# Editing a minibinder against a DUF4157 domain-containing protein

The target, a DUF4157 domain-containing protein from Idiomarinaceae (possibly one domain of it): MGDKIDWNPQEGLITSDGSQSPATGLIHEIIHVLVNEAGVPNEQQDQTTILKENAVNSQTGEGTRRDHNDGTVETVSGPTCRSTEDGGEVCG

The starting minibinder, 71 residues long: LLEKLKRLATQGLKKAGFSDKQIKEMVRVIDEMANRPSKKMYKKYGVDPKMPLRDRLATLLHVLMKIAEAQ

Here is the predicted structure of the unmutated complex.
């Protein structure tokens, strides 16, 4: 096995403009590996990954991130679940 | 790129608990989107065809996880 993905299918993020399911986290990790293989300098990898994943999130209706520090971890019921505001959870 | 994306997706999908059958089908659809996309396929999965290919495939993977989890 050449590459490892360190990803938790029950951890989502609360971001500055919404929330992200663990599925977005998987997309983030995959993009990060691809960005690294493309030779993007280490100093730029986080932001480049964020920009690409934001394009995906805009498509799927999930929250976007301003930078790699934008996000607070939350536990959700499944890999496609994310919180709504302060109490609800949407899946799928 | 496509083969790497498919390997990484398989690894993550197994960790999430999707079955081998579910993963095989998701990977098949990703491959189809990359090689033989159609307007019907874009509409079925809600993927914007104007996005770069890598973004379209990443979006597709997310959508396929939602469909599989609903089953």
């Amino acid at each position: 096995m050449g590459d490892k993905i360190d990803w938790n299918p029950q951890e989502g993020l609360i971001t500055s403009d919404g929330s992200q399911s663990p599925a977005t986290g998987l997309i983030h990790e995959i993009i990060h590996v691809l960005v690294n293989e493309a030779g993007v300098p280490n100093e730029q990898q986080d932001q480049t990954t964020i920009l690409k994943e934001n394009a995906v999130n805009s498509q799927t209706g999930e929250g976007t991130r301003r930078d790699h520090n934008d996000g607070t971890v939350e536990t959700v019921s499944g890999p496609t679940c994310r919180s709504t505001e302060d109490g609800g959870e949407v899946c799928g | 790129l496509l083969e790497k994306l498919k390997r990484l997706a398989t690894q993550g999908l197994k960790k999430a608990g999707f079955s081998d059958k579910q993963i095989k089908e998701m990977v098949r659809v990703i491959d189809e989107m990359a090689n033989r996309p159609s307007k019907k396929m874009y509409k079925k999965y809600g993927v914007d065809p104007k996005m770069p290919l890598r973004d379209r495939l990443a979006t597709l993977l997310h959508v396929l996880m939602k469909i599989a989890e609903a089953q």

The site centers on a hydrophobic helical surface formed by target A23, L26, I27, I30, V33 and L34. The binder's first helix covers one end and reaches the target loop carrying D3, I5 and W7. Its fourth helix covers the other end and extends to target Q59, T60, E62 and T80.

Every structure and outcome here is computed, not measured. Each round edits the current lead, the best design up to that point.

## Round 1: E69->A

Should we expect E69->A to bind worse than the starting design?

Prediction: No, it should bind better.

In the fourth helix, binder E69 touches target P79 and hydrogen-bonds to target T80. Alanine keeps only a contact with T80, so the contacts do not explain the gain. The edit is carried forward.

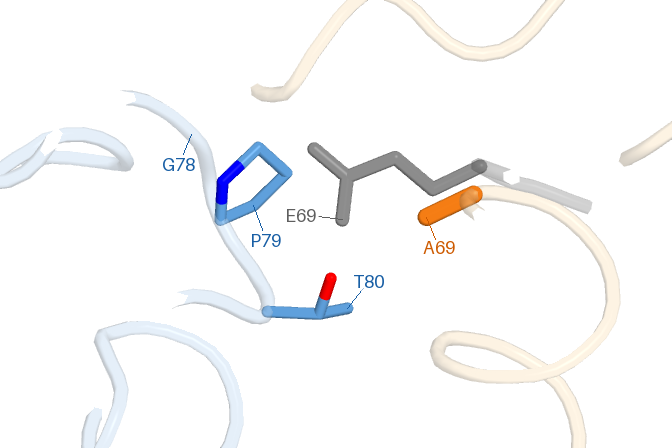
E69->A near target G78, P79 and T80, with the old side chain gray, the new one orange and target residues blue. These views use one predicted model apiece and draw its polar contacts as dashes; the text counts only contacts that most of the models share.

## Round 2: Q11->D/K15->F

Is Q11->D/K15->F something we would regret ordering?

Prediction: Probably; modelled binding gets far worse.

These first-helix residues hydrogen-bond to the target's backbone, binder Q11 at target I5 and binder K15 at target W7. The variant cannot be placed reliably on the target. Neither new side chain can donate such a bond, which may matter, but this round cannot divide the blame. Both edits are dropped.

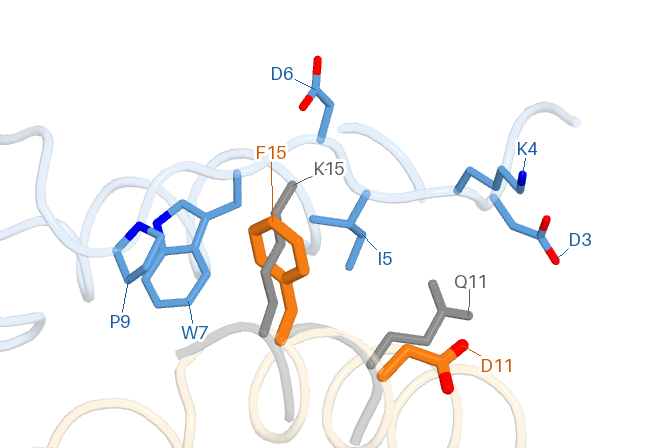
Q11->D/K15->F beside the target loop containing D3, I5, W7 and P9.

## Round 3: L1->M

Does L1->M gain or lose predicted affinity?

Prediction: It gains affinity.

In the current lead, the binder's first residue has no consistent partner. Methionine reaches target L34, perhaps because it is longer and more flexible than leucine. Elsewhere, binder L5 also meets target L34, binder K15 meets target P9, and binder T59 hydrogen-bonds to target Q59. The edit stays.

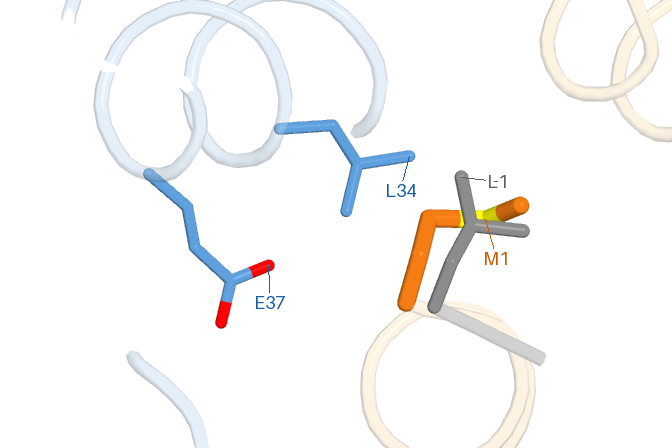
L1->M with target L34 and E37.

## Round 4: D48->F

Is D48->F expected to make the binder less effective?

Prediction: Yes, far less effective.

Binder D48 sits in a loop and hydrogen-bonds through its backbone to target Q59. With phenylalanine, no dependable binding arrangement emerges. That bond does not use the side chain, so one inference is that aspartate supports a loop shape that a hydrophobic replacement cannot. D48 is retained.

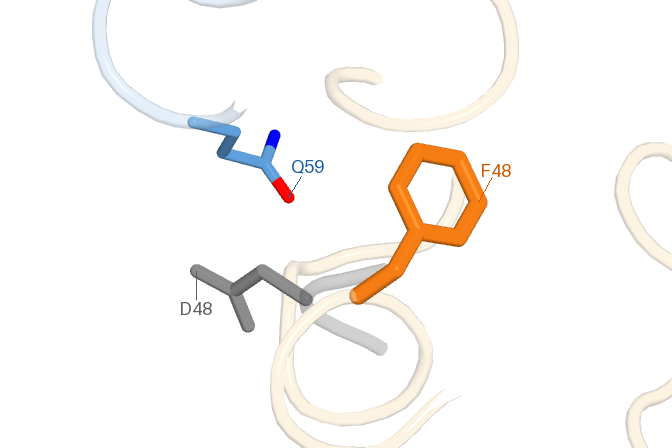
D48->F near target Q59, with the variant laid onto the earlier design's pose.

## Round 5: K4->R/D48->L

Should we expect K4->R/D48->L to bind worse than the current lead?

Prediction: Yes, far worse.

Binder K4, in the first helix, lies against target V33 and L34 and forms a salt bridge with target E37, while binder D48 links to target Q59. The variant's placement is too uncertain to read new contacts. Arginine preserves the charge, so round 4 makes losing D48 the likelier cause, though neither edit is isolated. Neither is kept.

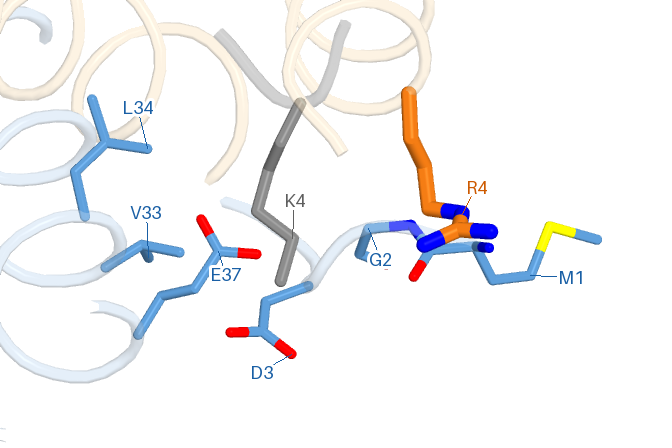
K4->R near target D3, V33, L34 and E37, with the variant laid onto the earlier design's pose.

## Round 6: H62->N

Would we regret ordering H62->N?

Prediction: Probably; computed binding falls sharply.

From the fourth helix, binder H62 nestles among target A23, T24, I27 and T60 and hydrogen-bonds to target E62. Asparagine bonds to T24 instead and keeps I27 and T60, but loses A23 and E62. It seems too small to span this pocket, and a new contact between binder M65 and target I27 does not compensate. Histidine stays.

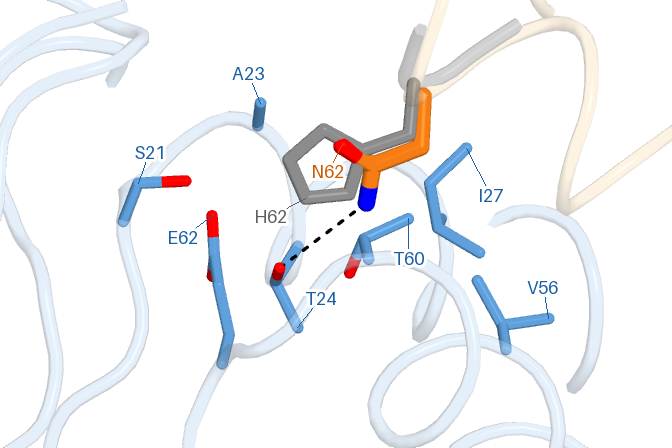
H62->N among target A23, T24, I27, T60 and E62.

## Round 7: L61->W

Does predicted affinity rise or fall with L61->W?

Prediction: It falls a long way.

Binder L61, also in the fourth helix, rests on target I27, which tryptophan only grazes. Nearby contacts shift too: target I30 trades binder L8 for binder L5, and binder M65 reaches target I27. The large ring probably fits poorly where the helices meet. The edit is set aside.

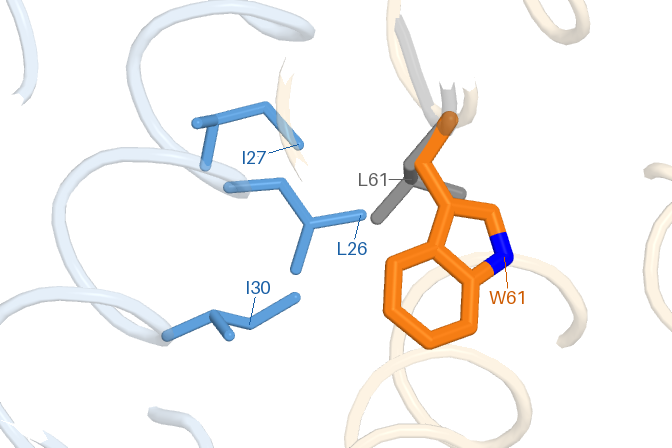
L61->W facing target L26, I27 and I30.

## Round 8: M51->E/H62->L

Is M51->E/H62->L predicted to make the binder less effective?

Prediction: Yes, less effective.

Binder loop residue M51 touches target A55 and Q59, whereas glutamate finds no lasting partner. Leucine at binder position 62 contacts target A23, I27, V56 and T60 but cannot hydrogen-bond to target E62. Either loss could contribute, and the current lead is unchanged.

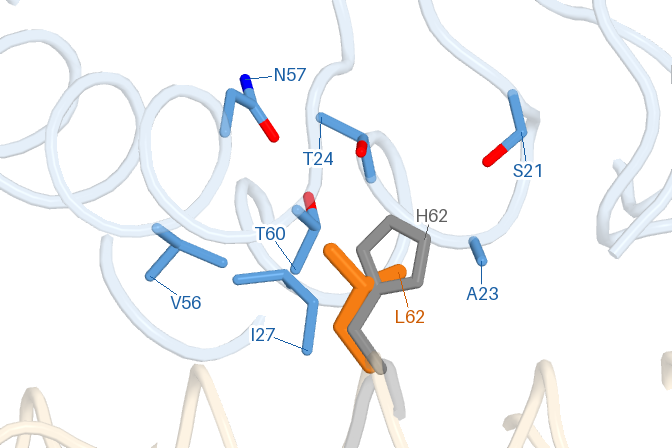
H62->L among target A23, T24, I27, V56 and T60.

## Round 9: D55->V/K66->R

Should we expect weaker binding from D55->V/K66->R than from the current lead?

Prediction: No, it should bind better.

Both edits are in the fourth helix. Valine gives up binder D55's salt bridge to target K52, but still touches that residue and adds target A55. Arginine preserves binder K66's salt bridge to target E62 and its hydrogen bond to the backbone of target T60, and now also leans against T60.

There are apparent costs: the arginine sits near positively charged target R82, and binder M51 and A69 loosen their contacts. Closer packing along the helix may outweigh these, though neither edit can be credited alone. Both are carried forward.

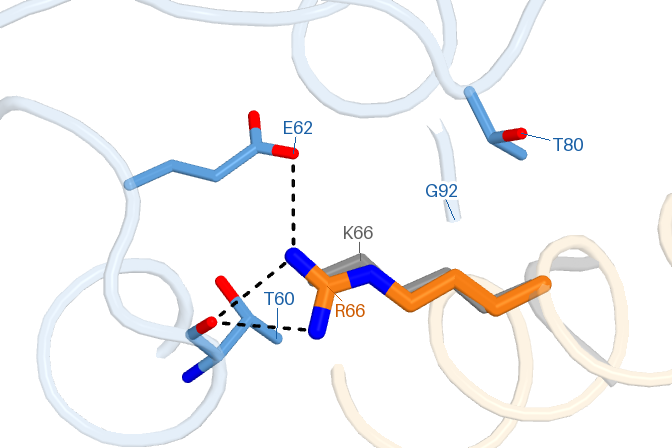
K66->R with target T60, E62, T80 and G92.

## Round 10: V63->Q

Is V63->Q an order we would regret?

Prediction: Not really; expected binding is about the same.

Binder V63, in the fourth helix, makes no sustained contact, and glutamine only brushes target Q59 and T60. The position seems peripheral, and valine stays.

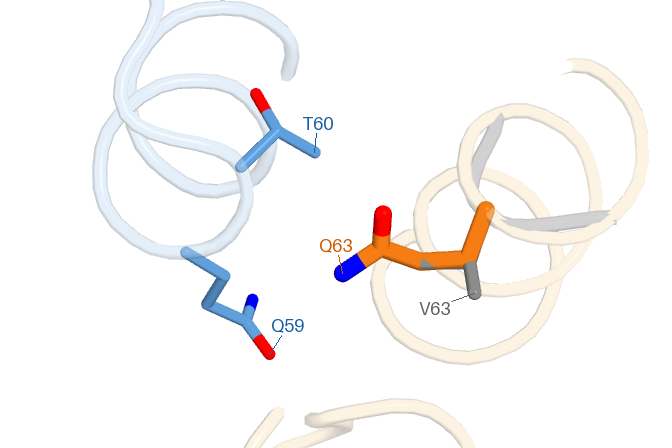
V63->Q beside target Q59 and T60.

## Round 11: L5->F

Does L5->F gain or lose modelled affinity?

Prediction: Neither; affinity is essentially unchanged.

In the first helix, binder L5 contacts target L34, while phenylalanine contacts target I30 instead. This looks like an even exchange of hydrophobic partners, and the current lead stands.

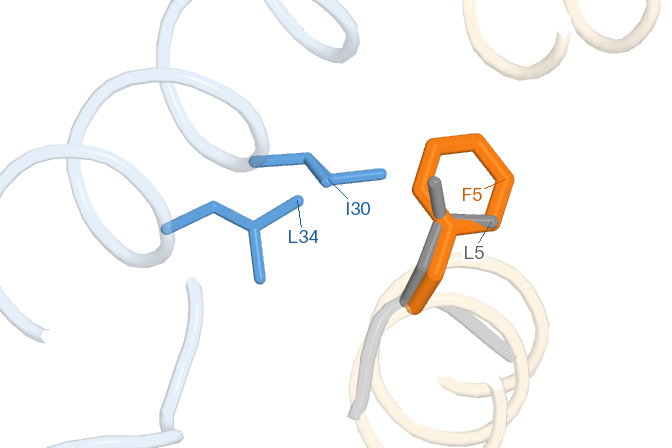
L5->F with target I30 and L34.

## Round 12: L5->F/R54->I

Is L5->F/R54->I expected to leave the binder less effective?

Prediction: No, more effective.

Binder L5 and the fourth helix's R54 both touch target L34. Phenylalanine now spans target I30 and L34, and isoleucine reaches target I31, L34 and K52. Binder V55 adds target V56, although binder A58, L61 and H62 lose contact with target I31, I27 and T24, respectively.

Since L5->F alone is neutral, R54->I makes the difference, possibly in cooperation with the phenylalanine. A branched hydrocarbon plausibly suits this oily patch better than a positive charge near target K52. Both edits join the current lead.

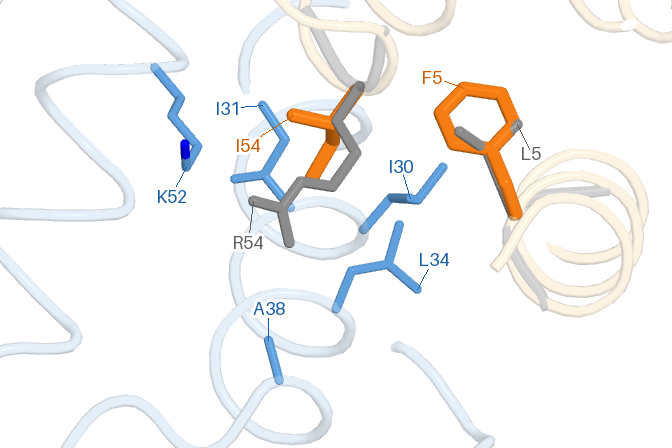
L5->F/R54->I against target I30, I31, L34 and K52.

## Round 13: K4->H

Should K4->H be expected to bind worse than the current lead?

Prediction: No, about the same.

Binder K4 forms salt bridges with target D3 and E37. Histidine hydrogen-bonds to both and still touches target L34, which may be an adequate substitute. Binder L8 gains target L34, while binder K15 loses target P9. The edit is not adopted.

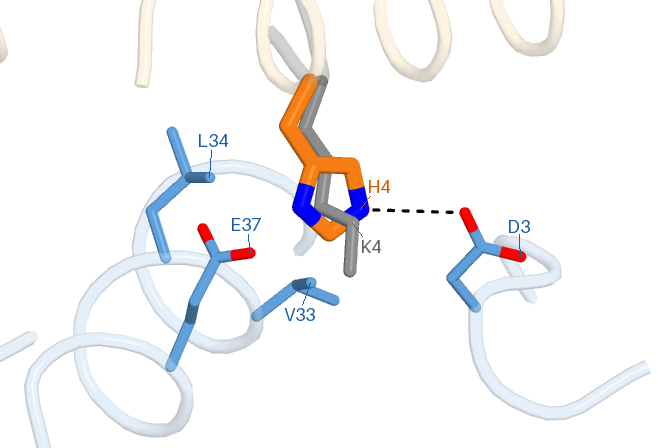
K4->H near target D3, V33, L34 and E37.

## Round 14: M51->L

Would ordering M51->L be cause for regret?

Prediction: Not really; computed binding holds steady.

In the current lead, binder M51 only skims target A55 and Q59 from its loop. Leucine settles against Q59, but this swap of similar hydrophobic side chains apparently adds little. Methionine stays.

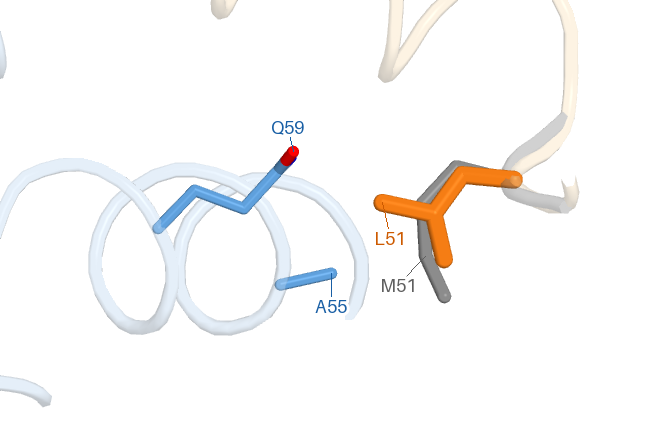
M51->L beside target A55 and Q59.

## Round 15: K4->L/Q11->D

Does K4->L/Q11->D raise or lower predicted affinity?

Prediction: Neither; it stays about level.

Leucine keeps binder K4's contacts with target L34 and E37 but loses the salt bridges. Aspartate gives up binder Q11's hydrogen bonds to the backbone of target D3 and I5, and binder K15 slips off target P9. These interactions appear dispensable here, which casts suspicion on K15->F in round 2, although the surrounding sequence differs. Neither edit is kept.

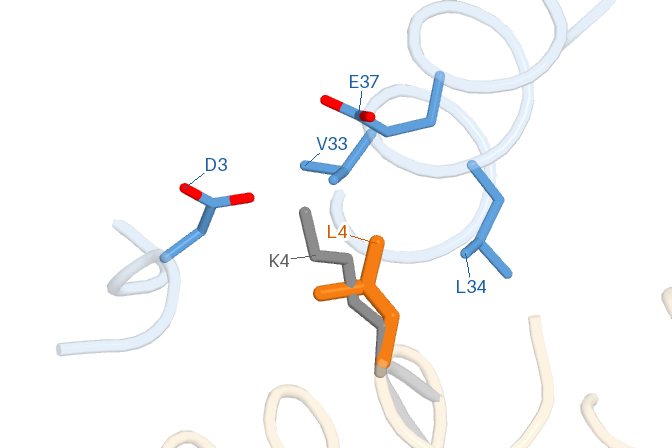
K4->L near target D3, V33, L34 and E37.

## Round 16: A16->G/V47->I

Is A16->G/V47->I predicted to make the binder less effective?

Prediction: No, about equally effective.

Binder A16, in the first helix, sits against target W7 and P79, which glycine only just reaches. Binder loop position 47 grazes target Q59 with either side chain. Binder M65 gains target W7 while binder K15 loses target P9, so small changes may cancel. The current lead stays.

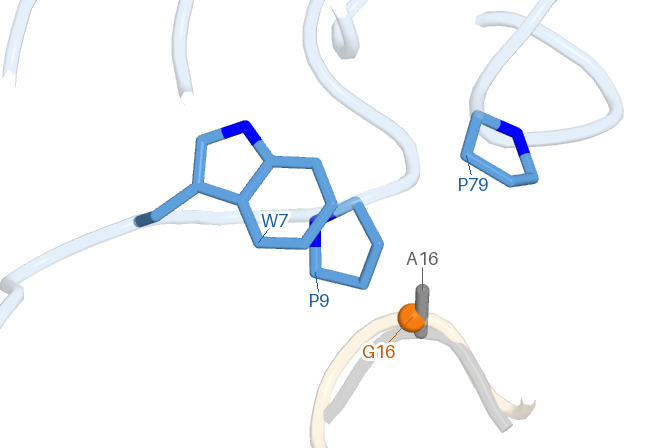
A16->G with target W7, P9 and P79.

## The resulting design

The best design overall comes from round 12 and carries L1->M/L5->F/R54->I/D55->V/K66->R/E69->A. It is predicted to bind far better than the start, with a confidently modelled interface.

Its sequence: MLEKFKRLATQGLKKAGFSDKQIKEMVRVIDEMANRPSKKMYKKYGVDPKMPLIVRLATLLHVLMRIAAAQ

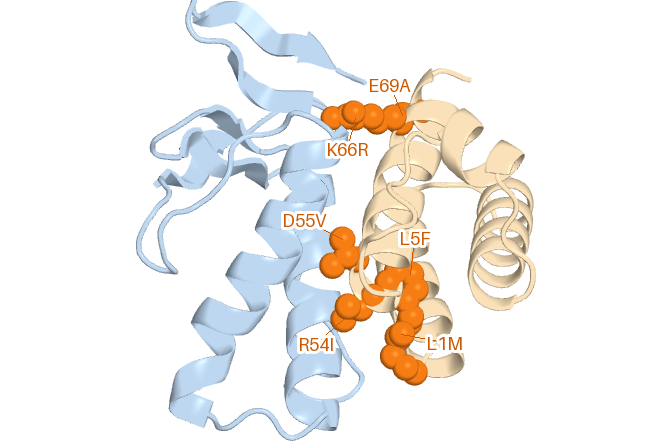
The final complex, with the target pale blue, the binder pale orange and side chains that differ from the start as orange spheres.

## What this target wants from a binder

The predictions favor hydrophobic coverage of the target's helices. Binder M1, F5, L8 and I54 cover the patch around target I30 and L34, binder V55 meets target K52, A55 and V56, and binder A58 and M65 cover target I27, A23 and L26. The support for binder F5, I54, V55 and R66 comes from paired edits.

Among polar residues, they favor histidine at binder position 62 and a long, positive side chain at 66, both engaging target E62. They also favor keeping aspartate at binder position 48 and, less certainly, lysine at 15 to bond with the backbone of target W7. At binder position 69, a small alanine is preferred to glutamate.

Binder positions 4, 11, 16, 47, 51 and 63 each accept at least one replacement with little predicted effect. The changes to avoid are tryptophan at 61, a hydrophobic residue at 48, the Q11->D/K15->F pair, and replacements for H62 that give up its bond to target E62.